A surface that mixes aromatic rings with charged side chains asks a binder to cover the rings while leaving the nearby charges with partners or with water. Here that surface is a mostly helical patch on an HTH lysR-type domain-containing protein from Pedobacter quisquiliarum, and the binder is a nanobody. All structures and binding outcomes below are predicted by a model, not measured.

Target sequence: MPPIKSITLNIHQLEHIIALDRFKNLSKAAEYCYVAEATLNTTIKKLEVQLGIVLFTRVQKHVYTTDAGAEIIVEAKKIVEQSEVLVATAKKIKSNLTAQAKVLADQTLV

Starting nanobody: QVQLVESGGGLVQAGGSLRLSCAASGFSDSIDGMGWYRQAPGKEREFVAAIRLLSGSTYYADSVKGRFTISRDNAKNTVYLQMNSLKPEDTAVYYCAVRAFPPGSETDFELYWGQGTQVTVSS

Backbone model:
Amino acid sequence: MPPIKSITLNIHQLEHIIALDRFKNLSKAAEYCYVAEATLNTTIKKLEVQLGIVLFTRVQKHVYTTDAGAEIIVEAKKIVEQSEVLVATAKKIKSNLTAQAKVLADQTLV
Amino acid sequence: QVQLVESGGGLVQAGGSLRLSCAASGFSDSIDGMGWYRQAPGKEREFVAAIRLLSGSTYYADSVKGRFTISRDNAKNTVYLQMNSLKPEDTAVYYCAVRAFPPGSETDFELYWGQGTQVTVSS
Repeated sequence: MPPIKSITLNIHQLEHIIALDRFKNLSKAAEYCYVAEATLNTTIKKLEVQLGIVLFTRVQKHVYTTDAGAEIIVEAKKIVEQSEVLVATAKKIKSNLTAQAKVLADQTLV
Repeated sequence: QVQLVESGGGLVQAGGSLRLSCAASGFSDSIDGMGWYRQAPGKEREFVAAIRLLSGSTYYADSVKGRFTISRDNAKNTVYLQMNSLKPEDTAVYYCAVRAFPPGSETDFELYWGQGTQVTVSS
């Protein structure tokens, strides 16, 4: 049996492939993501190796999203959106816990 | 007319703090993000920090993570950079940058730059 392979995904990797698909231009995608172009390339190449899938090809200076890349990017967009929902939910819960702690502290301080 | 007004630069000892601010005005386009870049003598301009205005997501260069904090006044197009634990290598001209999309464009953005404010960190 082949070993079960663990894939560790980074939200920034997903944001980078979404941006490259959106702008179809490495320089513009890198600028949008606030990273150097070399960093964007490295991040994307690492993700392609991890997934075992080629997401983008270059012909001359043009970037093309592969058919497989397009399918992965649909899922990447859902993950990024859900990560934002998760963070918003955590902030709301933390705010409620802080308010509860303050109420308890005020009740115990006489 | 598009204007970016930076303030808060100056001379500070290592380990000290400064707070930069940048106010943006005159934009008819949708501002997507605001942030800070810096340029030390003889070096290329480098990214420092940014905030996306709709989501509130923040981004930092590795060299400033944990020391610098970007924040925004949501009622105004003003961003702040709190710089703590300053080091001599933080010495640079700090530029405010605004990213805006023309109406109807999803892929065509422009970067607008302030005039820069000098930050000098002495040892």

Numbering runs sequentially along each chain and follows no antibody scheme. At the start, binder F47, A50, Y59 and R99 surround target Y34, while F101 and F109 in CDR3 lie against target F23 and Y32. Each mutant is made from, and compared with, the best design so far, called the reference.

D32S, in CDR1, is strongly disfavored by the calculation. Binder D32 only grazes target Y32 in the reference, yet with serine the model cannot place the nanobody reliably. So light a contact does not explain the loss, though the carboxylate may help organize the surrounding loops.

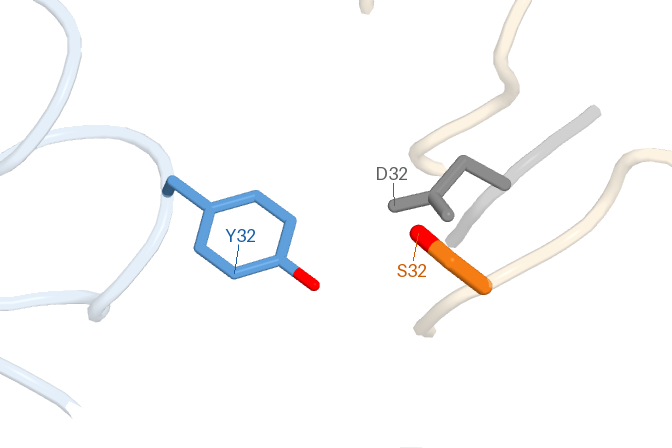
Binder change D32S beside target Y32, with the old side chain in gray, the new one in orange and the target in blue. In every panel, a dashed line is a polar contact in that particular model; the text goes by what most predictions agree on, which may be fewer bonds.

With A50I, in CDR2, computed binding goes down sharply. The alanine methyl rests against target Y34, a loop residue, and the mutant has no dependable binding mode. A branched isoleucine probably takes up room that the tyrosine ring needs.

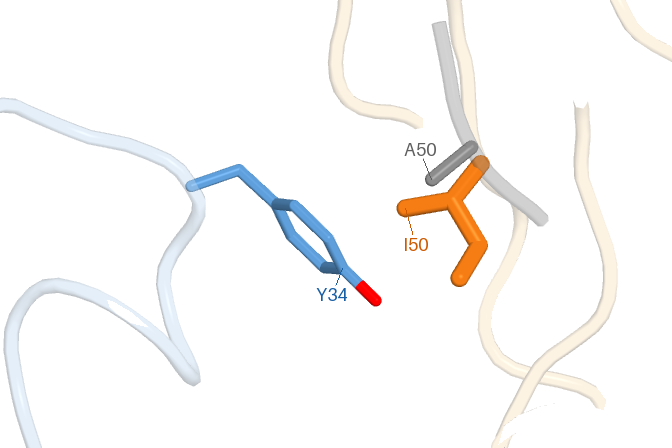
Binder change A50I next to target Y34.

The CDR3 mutant F109L is a poorer predicted binder. The phenylalanine lies among target F23, K28, E31 and Y32, and with leucine the arrangement of the complex becomes uncertain. Leucine is also hydrophobic, which suggests that the breadth and flat face of the ring matter here.

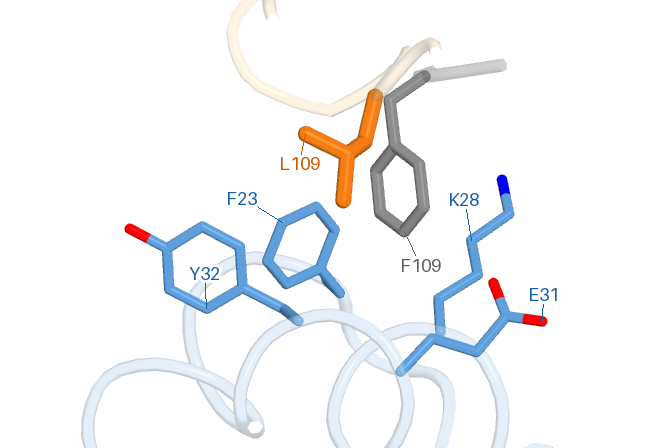
Binder change F109L among target F23, K28, E31 and Y32.

F101Y and E106I together make a much poorer predicted binder. In the reference, binder F101 contacts target R22, F23 and Y32, and binder E106 hydrogen bonds through its backbone to target R22. The mutant yields no trustworthy complex. The added hydroxyl may fit badly, or isoleucine may distort CDR3, but the effects cannot be separated.

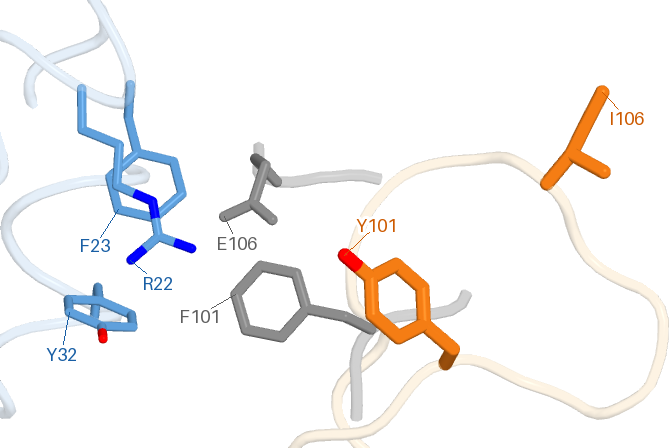
Binder changes F101Y and E106I, laid onto the earlier design's pose, with target R22, F23 and Y32.

G33M, in CDR1, sends computed binding far down. The glycine sits just within reach of target Y34, and the methionine mutant finds no well-defined position on the target. A long side chain plausibly crowds the space around that ring.

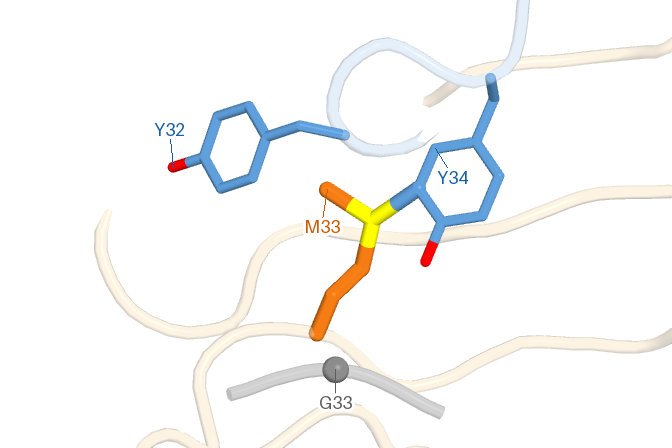
Binder change G33M near target Y32 and Y34.

The calculation heavily disfavors G33P combined with T107Q. Binder G33 brushes target Y34, while binder T107 leans on target F23 and makes a backbone hydrogen bond to target K28. The mutant complex is too uncertain for new contacts to be read. Proline restricts the backbone and removes its amide hydrogen, which could disturb CDR1, but the glutamine may also contribute.

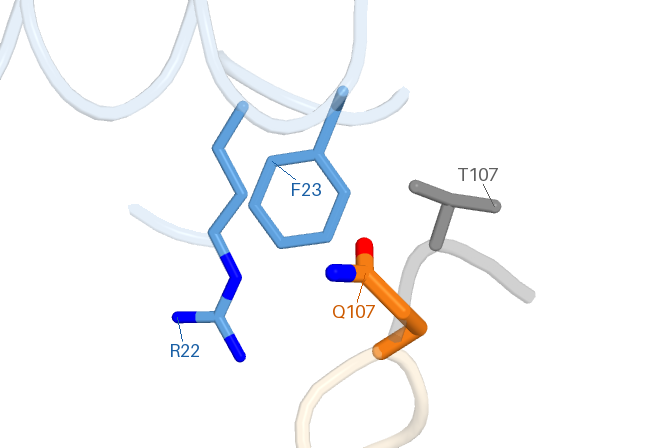
Binder change T107Q with target R22 and F23.

A50S lowers computed binding. Serine still touches target Y34, as alanine does, but binder R52 no longer rests against target Y32, and the salt bridge from binder D108 to target K28 disappears. A hydroxyl may suit the ring less well than a plain methyl and shift the fit. Taken with A50I, this points to a position that prefers something both small and nonpolar.

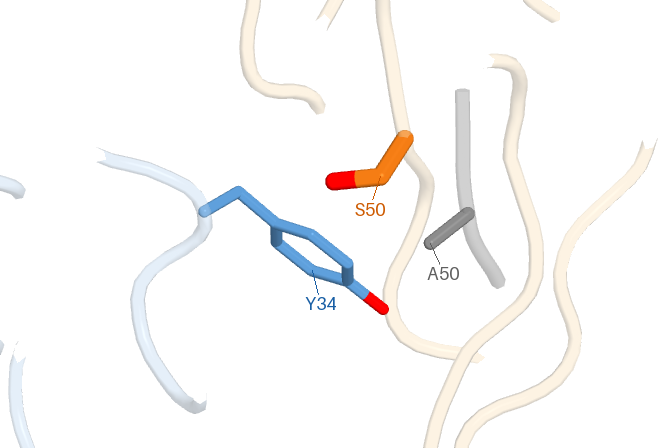
Binder change A50S beside target Y34.

F109Y leaves computed binding about level, and the reference is kept. Tyrosine preserves the ring's contacts with target F23, K28, E31 and Y32, and adds hydrogen bonds to target E31 and to the backbone of target K28 and Y32. Binder D108, however, loses its salt bridge to target K28. That loss, and the cost of taking a hydroxyl out of water, may cancel the new bonds.

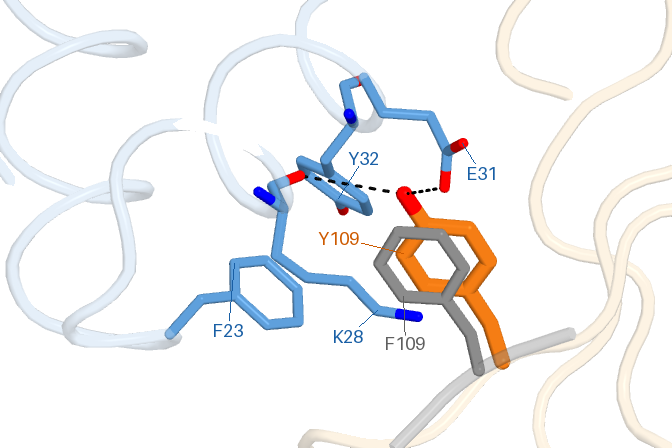
Binder change F109Y among target F23, K28, E31 and Y32.

G33S is favored by the calculation and becomes the reference. Where glycine hardly reaches target Y34, serine forms a hydrogen bond to it. Given the methionine result, the likely reading is that this gap admits a short polar group but not a long side chain.

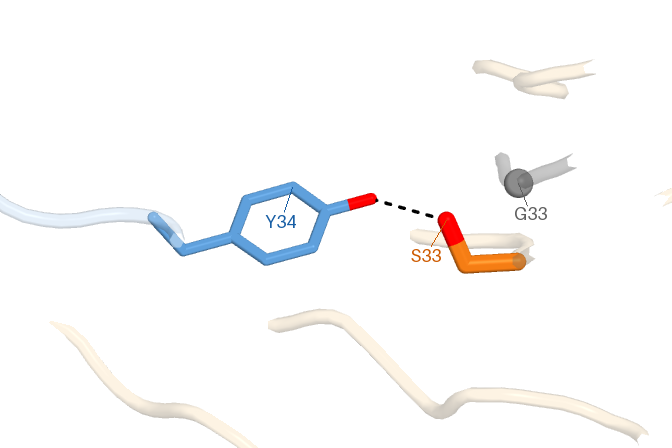
Binder change G33S next to target Y34.

Pairing R52W with F101I gives a far poorer predicted binder. Binder R52 lies against target Y32 and hydrogen bonds to both its side chain and its backbone, while binder F101 covers target R22, F23 and Y32. No reliable complex emerges for the mutant. Tryptophan lacks arginine's flexible set of hydrogen bond donors and isoleucine lacks a ring, so either change could loosen the hold on target Y32.

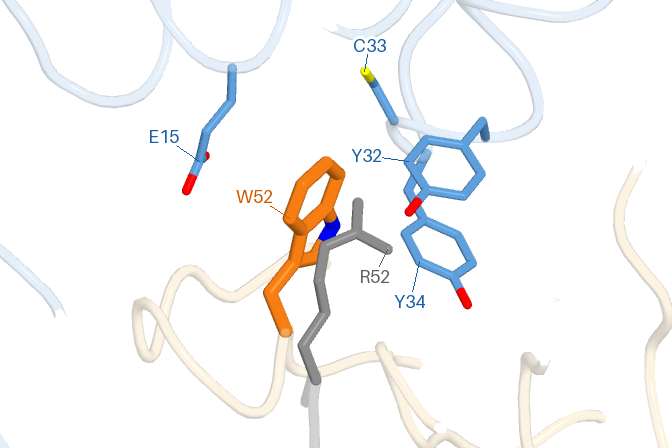
Binder change R52W with target E15, Y32, C33 and Y34.

A50I, now made alongside binder S33, is again strongly disfavored by the calculation. Alanine still meets target Y34 in the reference, and isoleucine again leaves the nanobody without a settled placement. The new hydrogen bond from CDR1 apparently does not make up for excess bulk here.

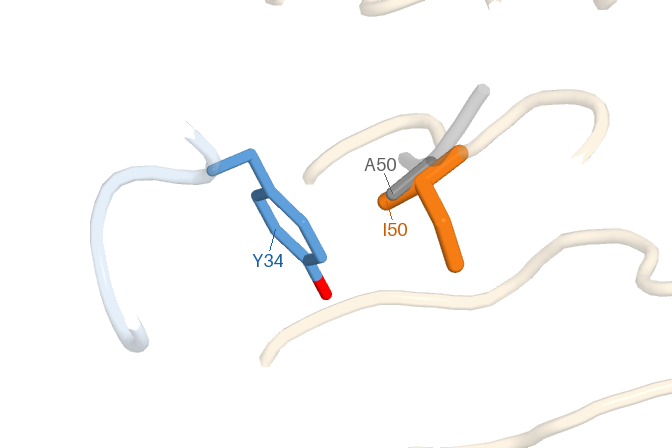
Binder change A50I beside target Y34.

With S57R, in CDR2, computed binding goes up, and this mutant becomes the reference. Serine makes only glancing contact with target E15. Arginine lies along that glutamate, forms salt bridges with it and with target E84, and hydrogen bonds to target S83. Length and positive charge probably both count, since they let one side chain link acidic residues that serine is too short to engage.

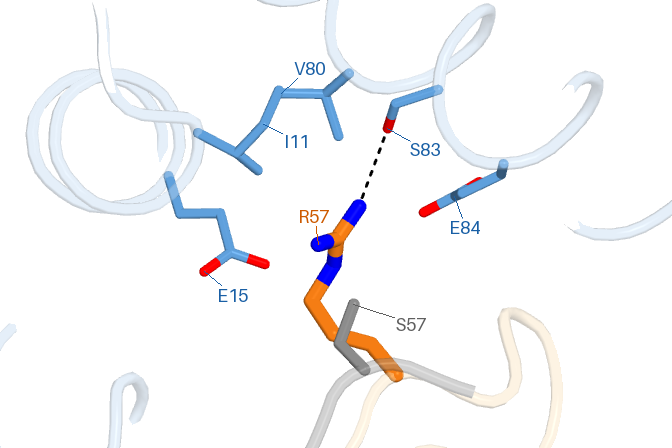
Binder change S57R with target I11, E15, V80, S83 and E84.

R99I with E106D yields a better predicted binder, and both changes are carried forward. Isoleucine gives up arginine's hydrogen bonds to the backbone of target E31 and Y32 but stays against target Y32 and Y34. Aspartate keeps the backbone hydrogen bond from binder position 106 to target R22.

Elsewhere, binder F109 gains a backbone hydrogen bond to target K28 and binder L111 settles against target E31, while binder R57 and T107 lose their packing against target E15 and F23, respectively. A compact hydrophobic residue may suit the tyrosine rings better than a partly buried charge, but neither change is tested alone, so the credit belongs to the pair.

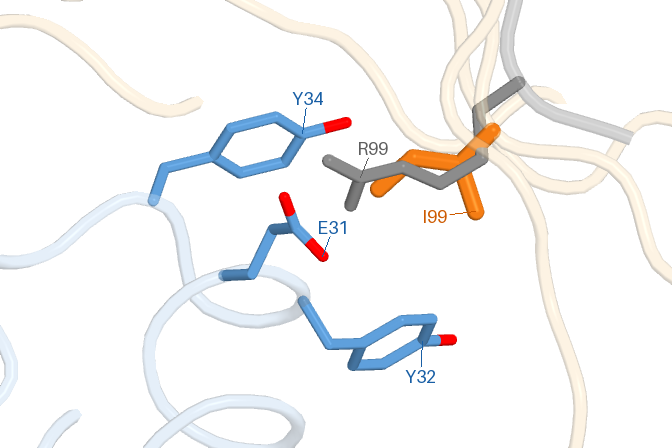
Binder change R99I with target E31, Y32 and Y34.

The calculation is essentially indifferent to S28T with L111R, so neither is kept. Binder position 28 has no persistent contact with the target as serine or as threonine. Arginine at binder position 111 retains leucine's contact with target E31 and adds a salt bridge to it. That ion pair may only repay the cost of stripping water from the charges.

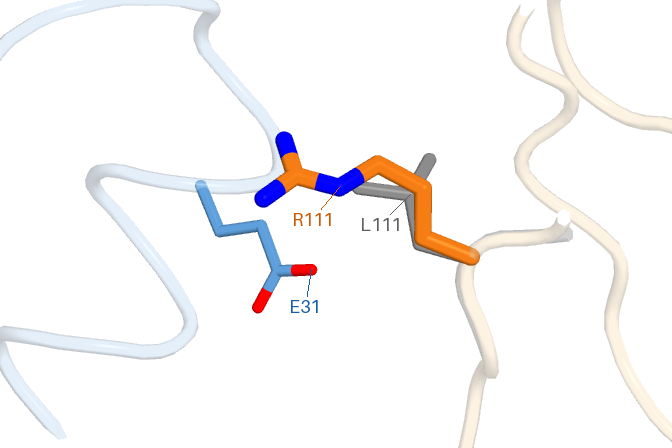
Binder change L111R next to target E31.

Computed binding falls steeply with D106N and F109R. In the reference, binder D106 bonds through its backbone to target R22, and binder F109 sits among target F23, K28, E31 and Y32, with a backbone hydrogen bond to that lysine. The mutant cannot be positioned with confidence. Replacing the ring with a positive charge near target K28 is a plausible cause, in keeping with F109L, although the asparagine cannot be excluded.

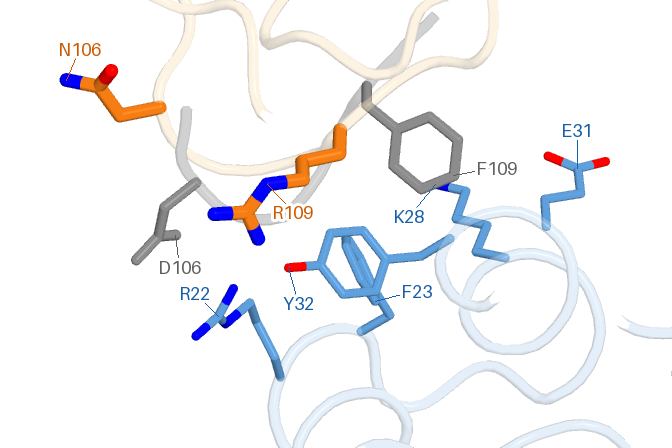
Binder changes F109R and D106N with target R22, F23, K28, E31 and Y32.

D32F is a much poorer predicted binder. In the current reference, binder D32 both touches target Y32 and hydrogen bonds to it, whereas phenylalanine keeps only the packing. CDR2 suffers too: binder S55 leaves target E84, and binder R57 and Y59 lose their hydrogen bonds to target S83 and E15, respectively. Since a smaller serine also fares badly, bulk alone is unlikely to be the reason, and the carboxylate itself appears to matter.

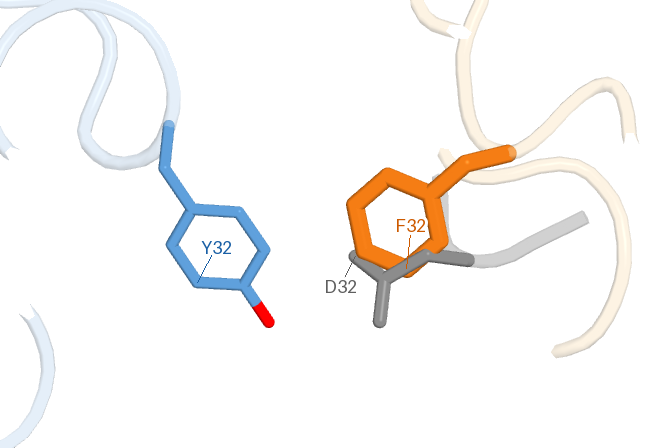
Binder change D32F beside target Y32.

The best design overall carries G33S, S57R, R99I and E106D. It is a far better predicted binder than the starting nanobody, and its interface is modelled with confidence.

Final nanobody: QVQLVESGGGLVQAGGSLRLSCAASGFSDSIDSMGWYRQAPGKEREFVAAIRLLSGRTYYADSVKGRFTISRDNAKNTVYLQMNSLKPEDTAVYYCAVIAFPPGSDTDFELYWGQGTQVTVSS

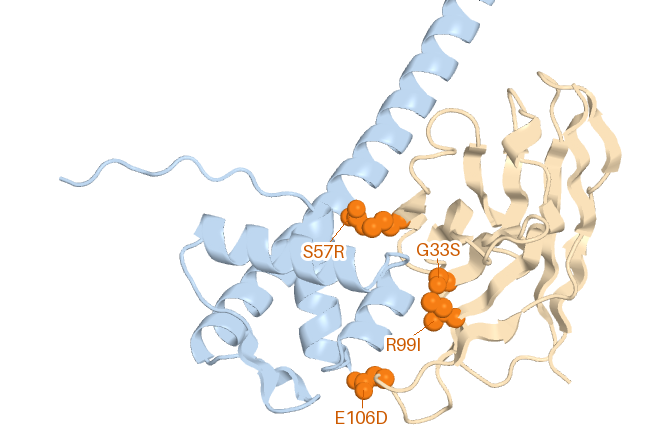
The whole final complex, with the target in pale blue, the binder in pale orange and the side chains that differ from the start as orange spheres.

The predictions favor a binder built around target Y32 and Y34. Target Y34 is enclosed by the binder's aromatic Y37, F47 and Y59, with a small nonpolar alanine at position 50 and a short, hydrogen-bonding serine at 33. Target Y32 takes polar partners from binder D32 and R52, and nonpolar cover from binder I99, F101 and F109. Binder position 109 does best with an aromatic ring, either phenylalanine or tyrosine. Support for keeping binder R52 and F101 comes only from double mutants, and I99 is favored only as tested, together with D106.

Beyond the tyrosines, the predictions reward a long, positive side chain at binder position 57 that reaches target E15 and E84. Added polar contacts with target E31, from binder position 109 or 111, bring no clear computed gain. On the binder, the changes to avoid are bulk at 33 or 50, a hydroxyl at 50, replacement of the aspartate at 32, and loss of the ring at 109.